Design review of a minibinder against an archaeal pyridoxamine 5'-phosphate oxidase domain protein

The target was a pyridoxamine 5'-phosphate oxidase N-terminal domain-containing protein from Archaea.

Target sequence: MGKRDEFLQSQKILRLSTIDKKTPHIVPVWYRYSGKKFYIGTNTKTEKAKNVKRNKHVAFCVDVGIKSPDIYGVMGQGEASLILENTKVKLIAKKILLRYFDDIENKSAKELLDDTDCIIEIIPKKFSVWSY

Starting binder sequence: GRSETLTATFGPKGPTPEEVERFLSTLRGRVVNALVRLVDDDEIADRYLAELAEAVEAALERIANGEPVRLTFRLSPDGEN

The two are predicted to dock like this:
Amino acid sequence: MGKRDEFLQSQKILRLSTIDKKTPHIVPVWYRYSGKKFYIGTNTKTEKAKNVKRNKHVAFCVDVGIKSPDIYGVMGQGEASLILENTKVKLIAKKILLRYFDDIENKSAKELLDDTDCIIEIIPKKFSVWSY
Amino acid sequence: GRSETLTATFGPKGPTPEEVERFLSTLRGRVVNALVRLVDDDEIADRYLAELAEAVEAALERIANGEPVRLTFRLSPDGEN
Repeated sequence: MGKRDEFLQSQKILRLSTIDKKTPHIVPVWYRYSGKKFYIGTNTKTEKAKNVKRNKHVAFCVDVGIKSPDIYGVMGQGEASLILENTKVKLIAKKILLRYFDDIENKSAKELLDDTDCIIEIIPKKFSVWSY
Repeated sequence: GRSETLTATFGPKGPTPEEVERFLSTLRGRVVNALVRLVDDDEIADRYLAELAEAVEAALERIANGEPVRLTFRLSPDGEN
């Protein structure tokens, strides 16, 4: 597994860009990177979910560092789709949440899980990597 | 591997819709929790989810026929059971 993929698996915040007609939308999200895909738990009522439903094209950015030599980042473009089947949504959502909580029975984790009714799945098409 | 077994027997009039939903919710929940614990590989997990969907359909057919339901669902990290 290369440095890019290790970085994506280790980081905690992805900036997701979606399209509302001609207007870009950007939001920080929790995510899981697995099988060269990104997974984001969300709700069908959110702007990011509505935008993905209407337009599959997305961009993403994950980065760290303020000054050289600590700057490293990965950005790219991809195609997104919604996973809506509840059993799969709950499986993927639990795997995402366990990156941020030690125990899925945590009250906050359970509330987030209860609010999660869809998964954004992103198939990356282009990556750009930078290091300074 | 790991086995998840659920058994349901229904009364003379058969199950209510609520009893059916509770049984299926329990089955799905137990399988999902086992997958979270045991299966890192998403393709293997997807295969087990497809098997679960088939088991649910088979269970519904047996329930519609007034038959008891006993399901055993075997899981392993590498997909071998």

Every structure and binding outcome described here was computed, and none was measured in an experiment.

The first step made four binder mutations: Val32Arg, Leu35Trp, Asp42Tyr and Leu49Glu. In the binder's first helix, Val32 had rested against target Leu91 and Lys94, and Leu35 against Leu91. In its second helix, Asp42 had formed salt bridges with target Arg32 and Lys95 and a hydrogen bond to Ser34, while Leu49 lay against target Lys88 and Leu91. Predicted affinity fell sharply, and the binder could not be placed reliably. Putting charges and bulk around target Leu91 and removing a well-paired acid could each have hurt, but their effects could not be separated.

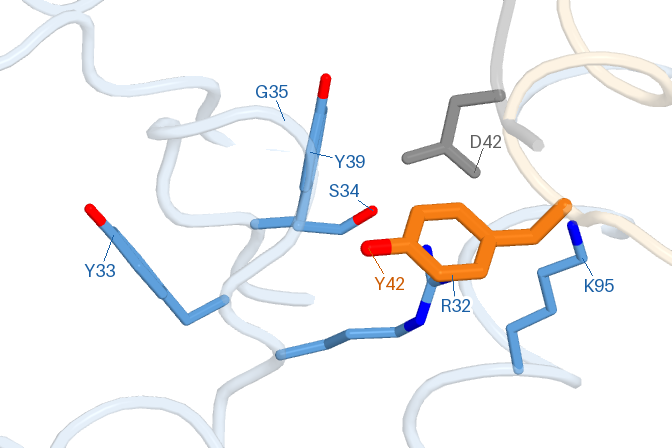
Asp42Tyr overlaid on the parent's pose, with the old side chain gray, the new one orange and target residues, including Arg32, Ser34 and Lys95, blue. In every panel, a dashed line is a polar contact in that particular model; the discussion ignores those that don't recur across predictions.

Step two tried Arg28Lys, Asn33His, Leu35Asn and Asp42Ala on the starting sequence. Binder Arg28 had touched target Thr87, Asn33 had hydrogen-bonded to target Lys94, and Leu35 and Asp42 had made the contacts just described. This variant was predicted to bind far more weakly and gave no trustworthy complex. Both variants so far had replaced Leu35 and Asp42, which suggested that these residues mattered without isolating either.

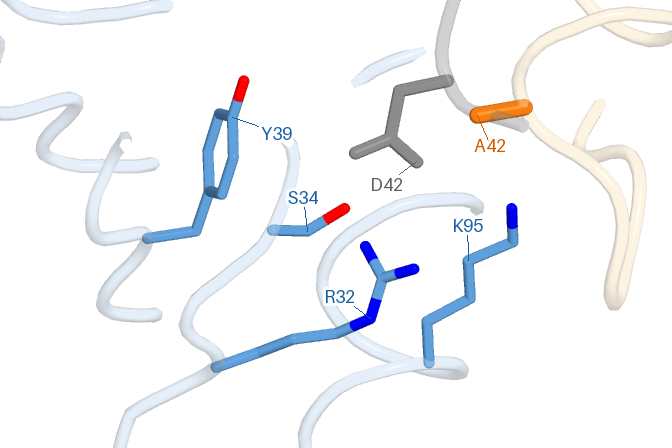
Asp42Ala overlaid on the parent's pose, near target Arg32, Ser34, Tyr39 and Lys95.

Step three made Leu38Val, at a position in the binder's first helix with no consistent target contact. The mutation was predicted to weaken binding. Valine did not engage the target either, so the contacts left the loss unexplained.

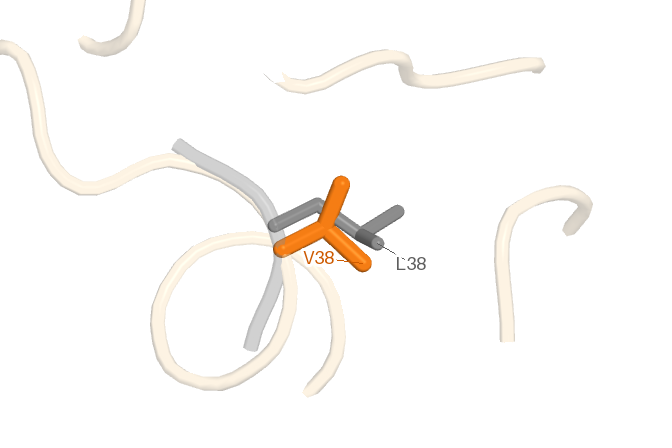
Leu38Val, with no target residue near enough to draw.

In step four, Val32Leu lengthened the binder side chain that lay against target Leu91 and Lys94. Predicted affinity fell. Leucine kept those contacts and reached target Thr87, and binder Val36 now also met target Leu98. The larger residue may have shifted how the helices sat together, adding contacts while worsening the fit.

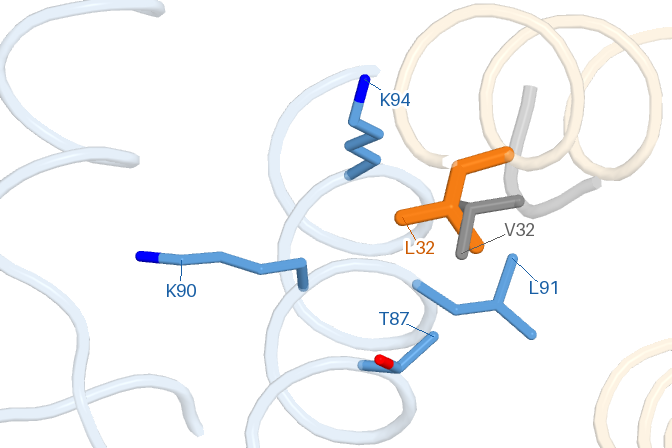
Val32Leu beside target Thr87, Lys90, Leu91 and Lys94.

Step five combined Leu35His, Val36Ile, Ala45Lys and Leu49Ala. Binder Leu35 and Leu49 had both covered target Leu91, Val36 had leaned on target Lys94, and Ala45, in the second helix, had only grazed target Leu91 and Lys95. Binding was predicted to be much weaker, with no dependable bound arrangement. Likely contributors were the loss of nonpolar cover over Leu91 and a new positive charge near Lys95.

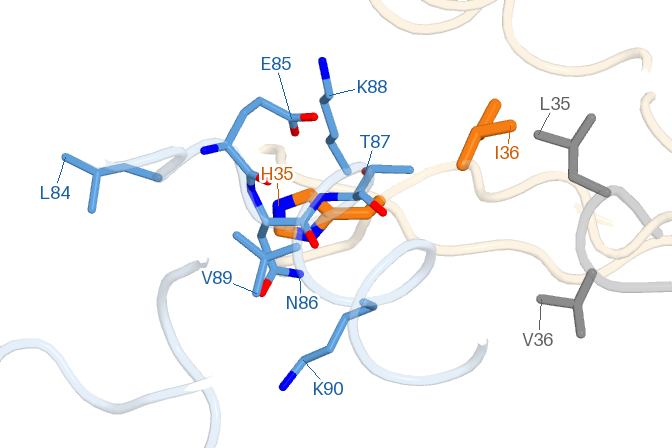
Leu35His and Val36Ile overlaid on the parent's pose, with target residues Leu84 through Lys90.

Step six, still from the starting sequence, introduced Asn65Arg in the binder's second helix, where the asparagine had no regular partner on the target. Predicted affinity rose, and this variant became the parent sequence. The arginine made no lasting contact either, so the interface offered no explanation for the gain.

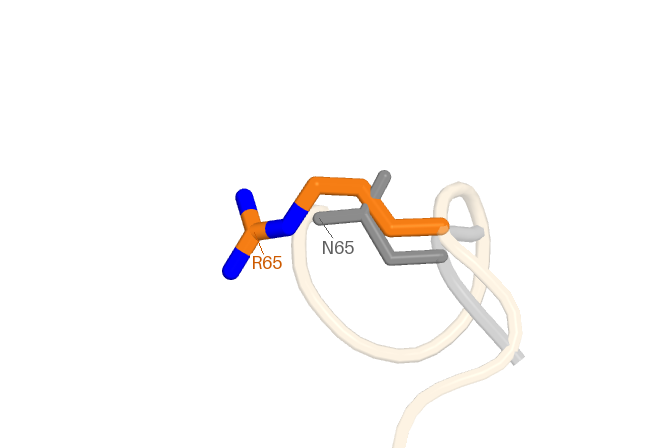
Asn65Arg, with no target residue within drawing range.

Step seven placed Arg74Pro in the binder's second strand, at a residue that had not steadily touched the target. The mutation was predicted to weaken binding greatly, and the binder's placement became uncertain. Proline lacks the backbone amide hydrogen used in strand pairing, so it may have disturbed the binder's own fold.

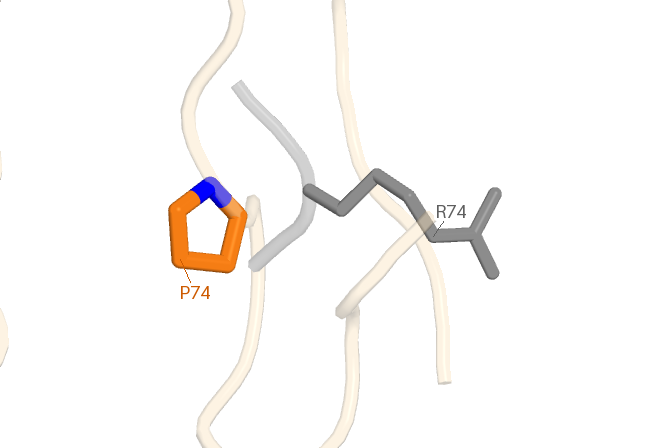
Arg74Pro overlaid on the parent's pose, with no target residue nearby.

Step eight brought together Gly14Asn, Asn33Asp, Asp40Glu and Leu75Ile. Binder Asn33 had hydrogen-bonded to target Lys94, and Asp40, in the loop between the helices, had only brushed target Arg32 and Lys95. Binder Gly14, in another loop, and Leu75, in the second strand, had no stable contacts. The variant was predicted to bind more tightly, and all four mutations joined Asn65Arg in the parent sequence.

Asp33 now formed a salt bridge with target Lys94, and Glu40 made both a salt bridge and a backbone hydrogen bond with target Arg32. Binder Arg28 recovered the contact with target Thr87 seen in the starting design, while Asn14 and Ile75 stayed out of the interface. Better charge pairing with this basic surface, helped by glutamate's longer reach, was the likeliest reason, although no single mutation could be credited.

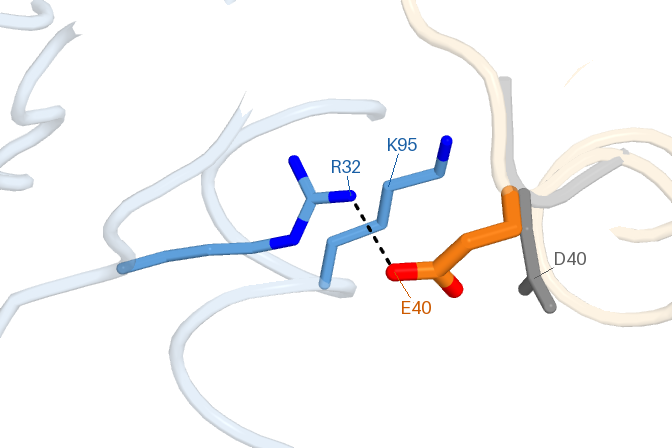
Asp40Glu with target Arg32 and Lys95.

Step nine tested Leu49Ile, where the binder's leucine had lain against target Lys88 and Leu91. Predicted affinity fell, so leucine stayed. Isoleucine held both contacts and added target Thr87, but binder Arg28 lost its own contact with that threonine. Branching closer to the backbone may have suited this helical position less well.

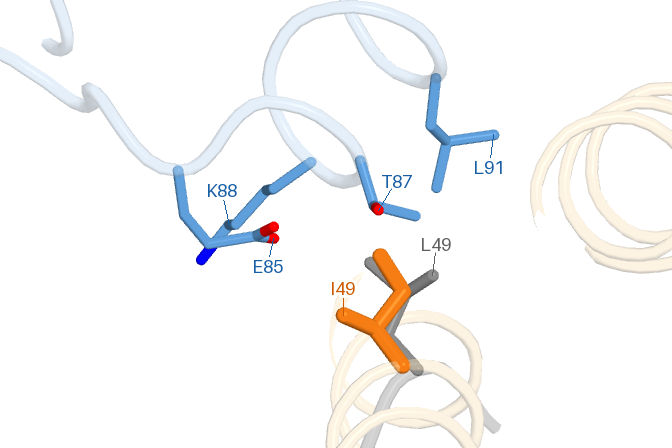
Leu49Ile among target Glu85, Thr87, Lys88 and Leu91.

In step ten, Arg2Lys altered a loop residue near the binder's amino terminus that had no persistent target contact. Predicted affinity was essentially unchanged, and the mutation was not kept. Lysine preserved the charge and likewise found no partner on the target.

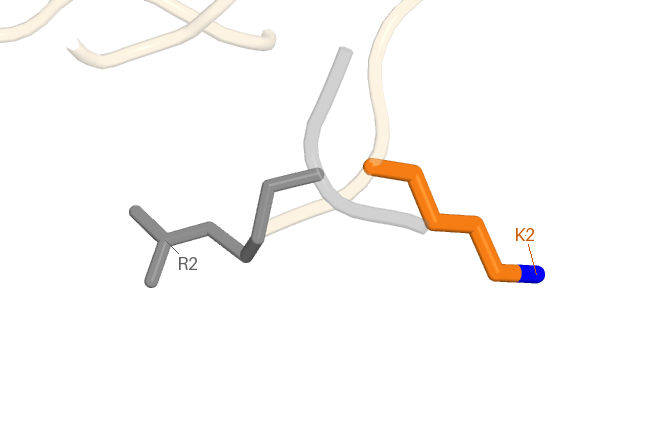
Arg2Lys, with no target residue close enough to show.

Step eleven returned to Leu38Val, now in the updated parent sequence, where binder Leu38 still made no consistent contact. The variant was predicted to bind about as tightly as its parent and was not carried forward. Valine gained no contact, and binder Arg28 lost its hold on target Thr87, as Glu40 did its salt bridge to target Arg32. The contrast with step three suggested that a mutation's cost could depend on the surrounding sequence.

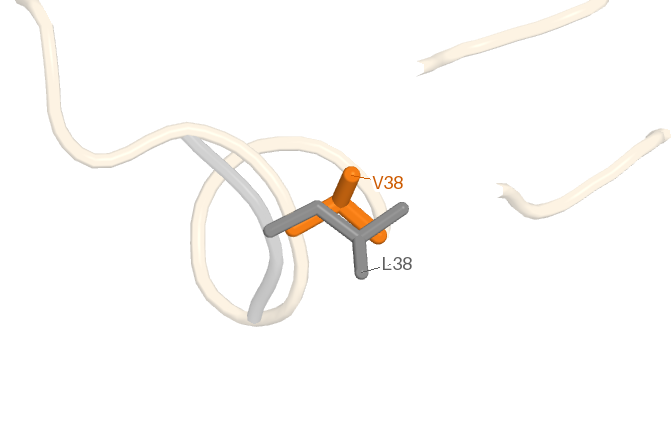
Leu38Val in the updated parent sequence, with no target residue in range.

Step twelve made Pro12Lys in a binder loop, at a position that had not engaged the target. Predicted binding stayed about level, and the parent sequence was retained. The lysine also stayed clear of the interface, which probably explained the tolerance.

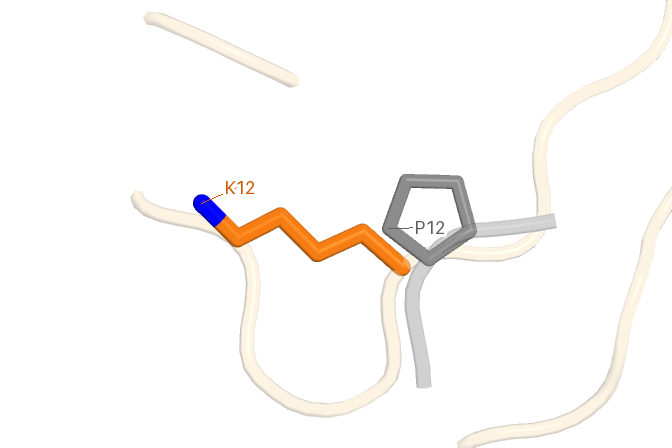
Pro12Lys, with no target residue close by.

Step thirteen, Glu40Trp, replaced the binder residue that held target Arg32 through a salt bridge and a backbone hydrogen bond. The variant was predicted to bind more weakly. Tryptophan kept the hydrogen bond but not the salt bridge, and binder Arg28 parted from target Thr87. The same contacts had vanished without clear cost in step eleven, so the cause may instead have been the ring's bulk or the removal of negative charge near a basic patch.

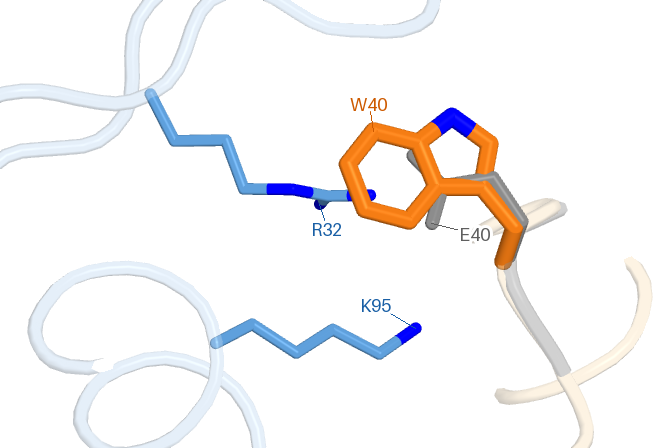
Glu40Trp next to target Arg32 and Lys95.

Step fourteen introduced Val32Trp, where the binder's valine rested on target Leu91 in the parent sequence. Predicted affinity fell steeply, and no credible complex emerged. Together with the milder loss for leucine, and consistent with the arginine-containing variant in step one, this suggested that there was little room for anything larger than valine.

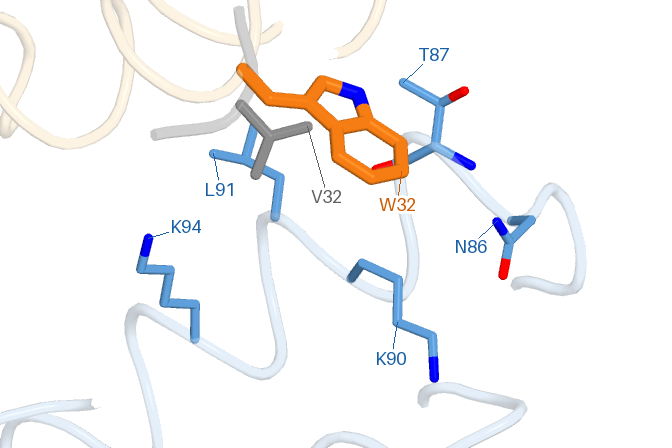
Val32Trp with target Thr87, Lys90, Leu91 and Lys94.

In step fifteen, Ala45Pro changed the binder residue that lightly touched target Leu91 and Lys95. It was predicted to weaken binding severely, leaving the binder's position unresolved. Proline probably distorted the second helix, which also presented Asp42, Asp46 and Leu49 to the target.

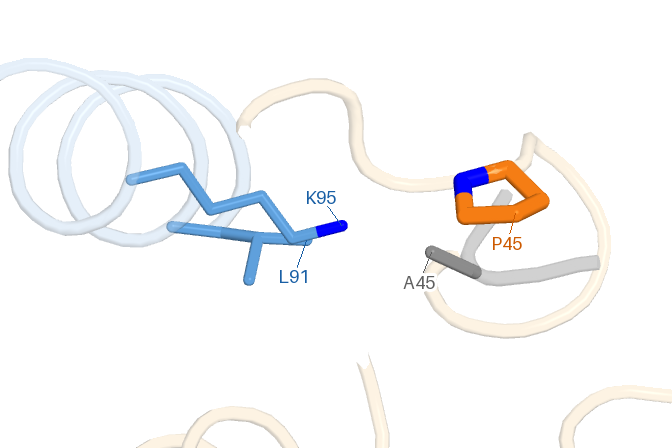
Ala45Pro overlaid on the parent's pose, near target Leu91 and Lys95.

Step sixteen combined Val36Ser, Val39Gly, Glu40Asp and Asp46Glu. Binder Val36 had leaned on target Lys94, and Val39 had made a backbone hydrogen bond to target Lys95. Glu40 and Asp46 had formed salt bridges with target Arg32 and Lys88, respectively. The variant was predicted to bind much more weakly, and its contacts could not be assigned with confidence. Lost nonpolar packing, a looser loop and altered reach of the acids were all plausible causes.

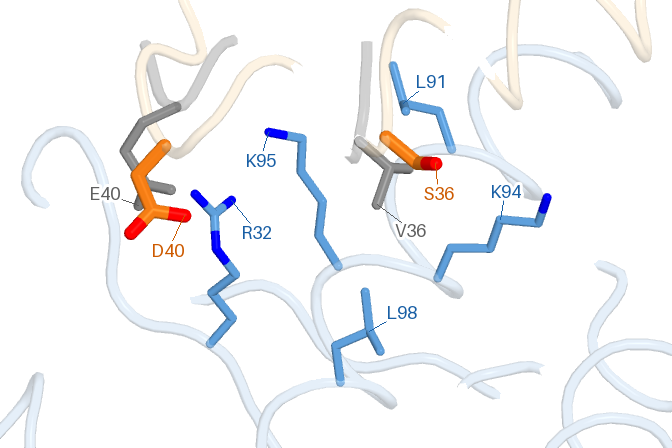
Val36Ser and Glu40Asp with target Arg32, Leu91, Lys94, Lys95 and Leu98.

The best design overall was the parent sequence from step eight, carrying Gly14Asn, Asn33Asp, Asp40Glu, Asn65Arg and Leu75Ile. It was predicted to bind far more tightly than the starting design, and its interface was modelled with confidence.

Final binder sequence: GRSETLTATFGPKNPTPEEVERFLSTLRGRVVDALVRLVEDDEIADRYLAELAEAVEAALERIARGEPVRLTFRISPDGEN

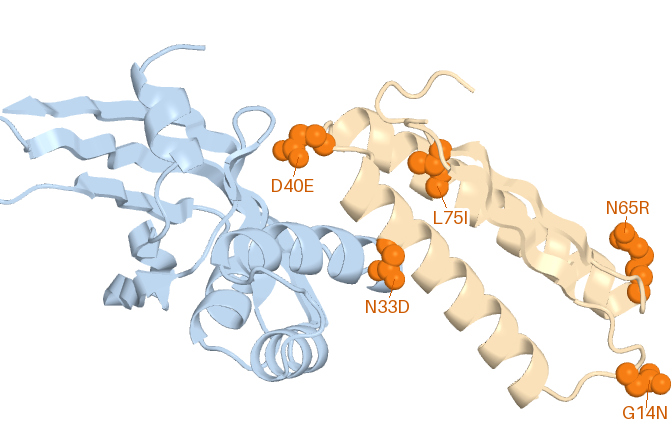
The final complex, with the target pale blue, the binder pale orange and side chains that differ from the start as orange spheres.

The predictions favored a compact nonpolar patch against the target helix spanning Thr87 to Leu98, with acidic residues around it. Binder Val32, Leu35 and Leu49 surrounded target Leu91, while Val36 lay along target Lys94 and Arg28 touched target Thr87. Valine was preferred to larger residues at binder position 32, and leucine to isoleucine at 49. Among the binder's acids, Asp33 paired with target Lys94, Glu40 with target Arg32, Asp42 with target Arg32, Lys95 and Ser34, and Asp46 with target Lys88. Binder Val39 added a backbone hydrogen bond to target Lys95. Of those acids only Glu40 was changed alone, so the case for the others rested on modelled contacts and combined mutations.

The predictions disfavored extra bulk at binder position 32, tryptophan in place of Glu40, proline at helix position 45 or strand position 74, and combinations that put polar or charged residues into the nonpolar patch. Added contacts alone were a poor guide, since both Val32Leu and Leu49Ile reached a new target residue while predicted affinity fell.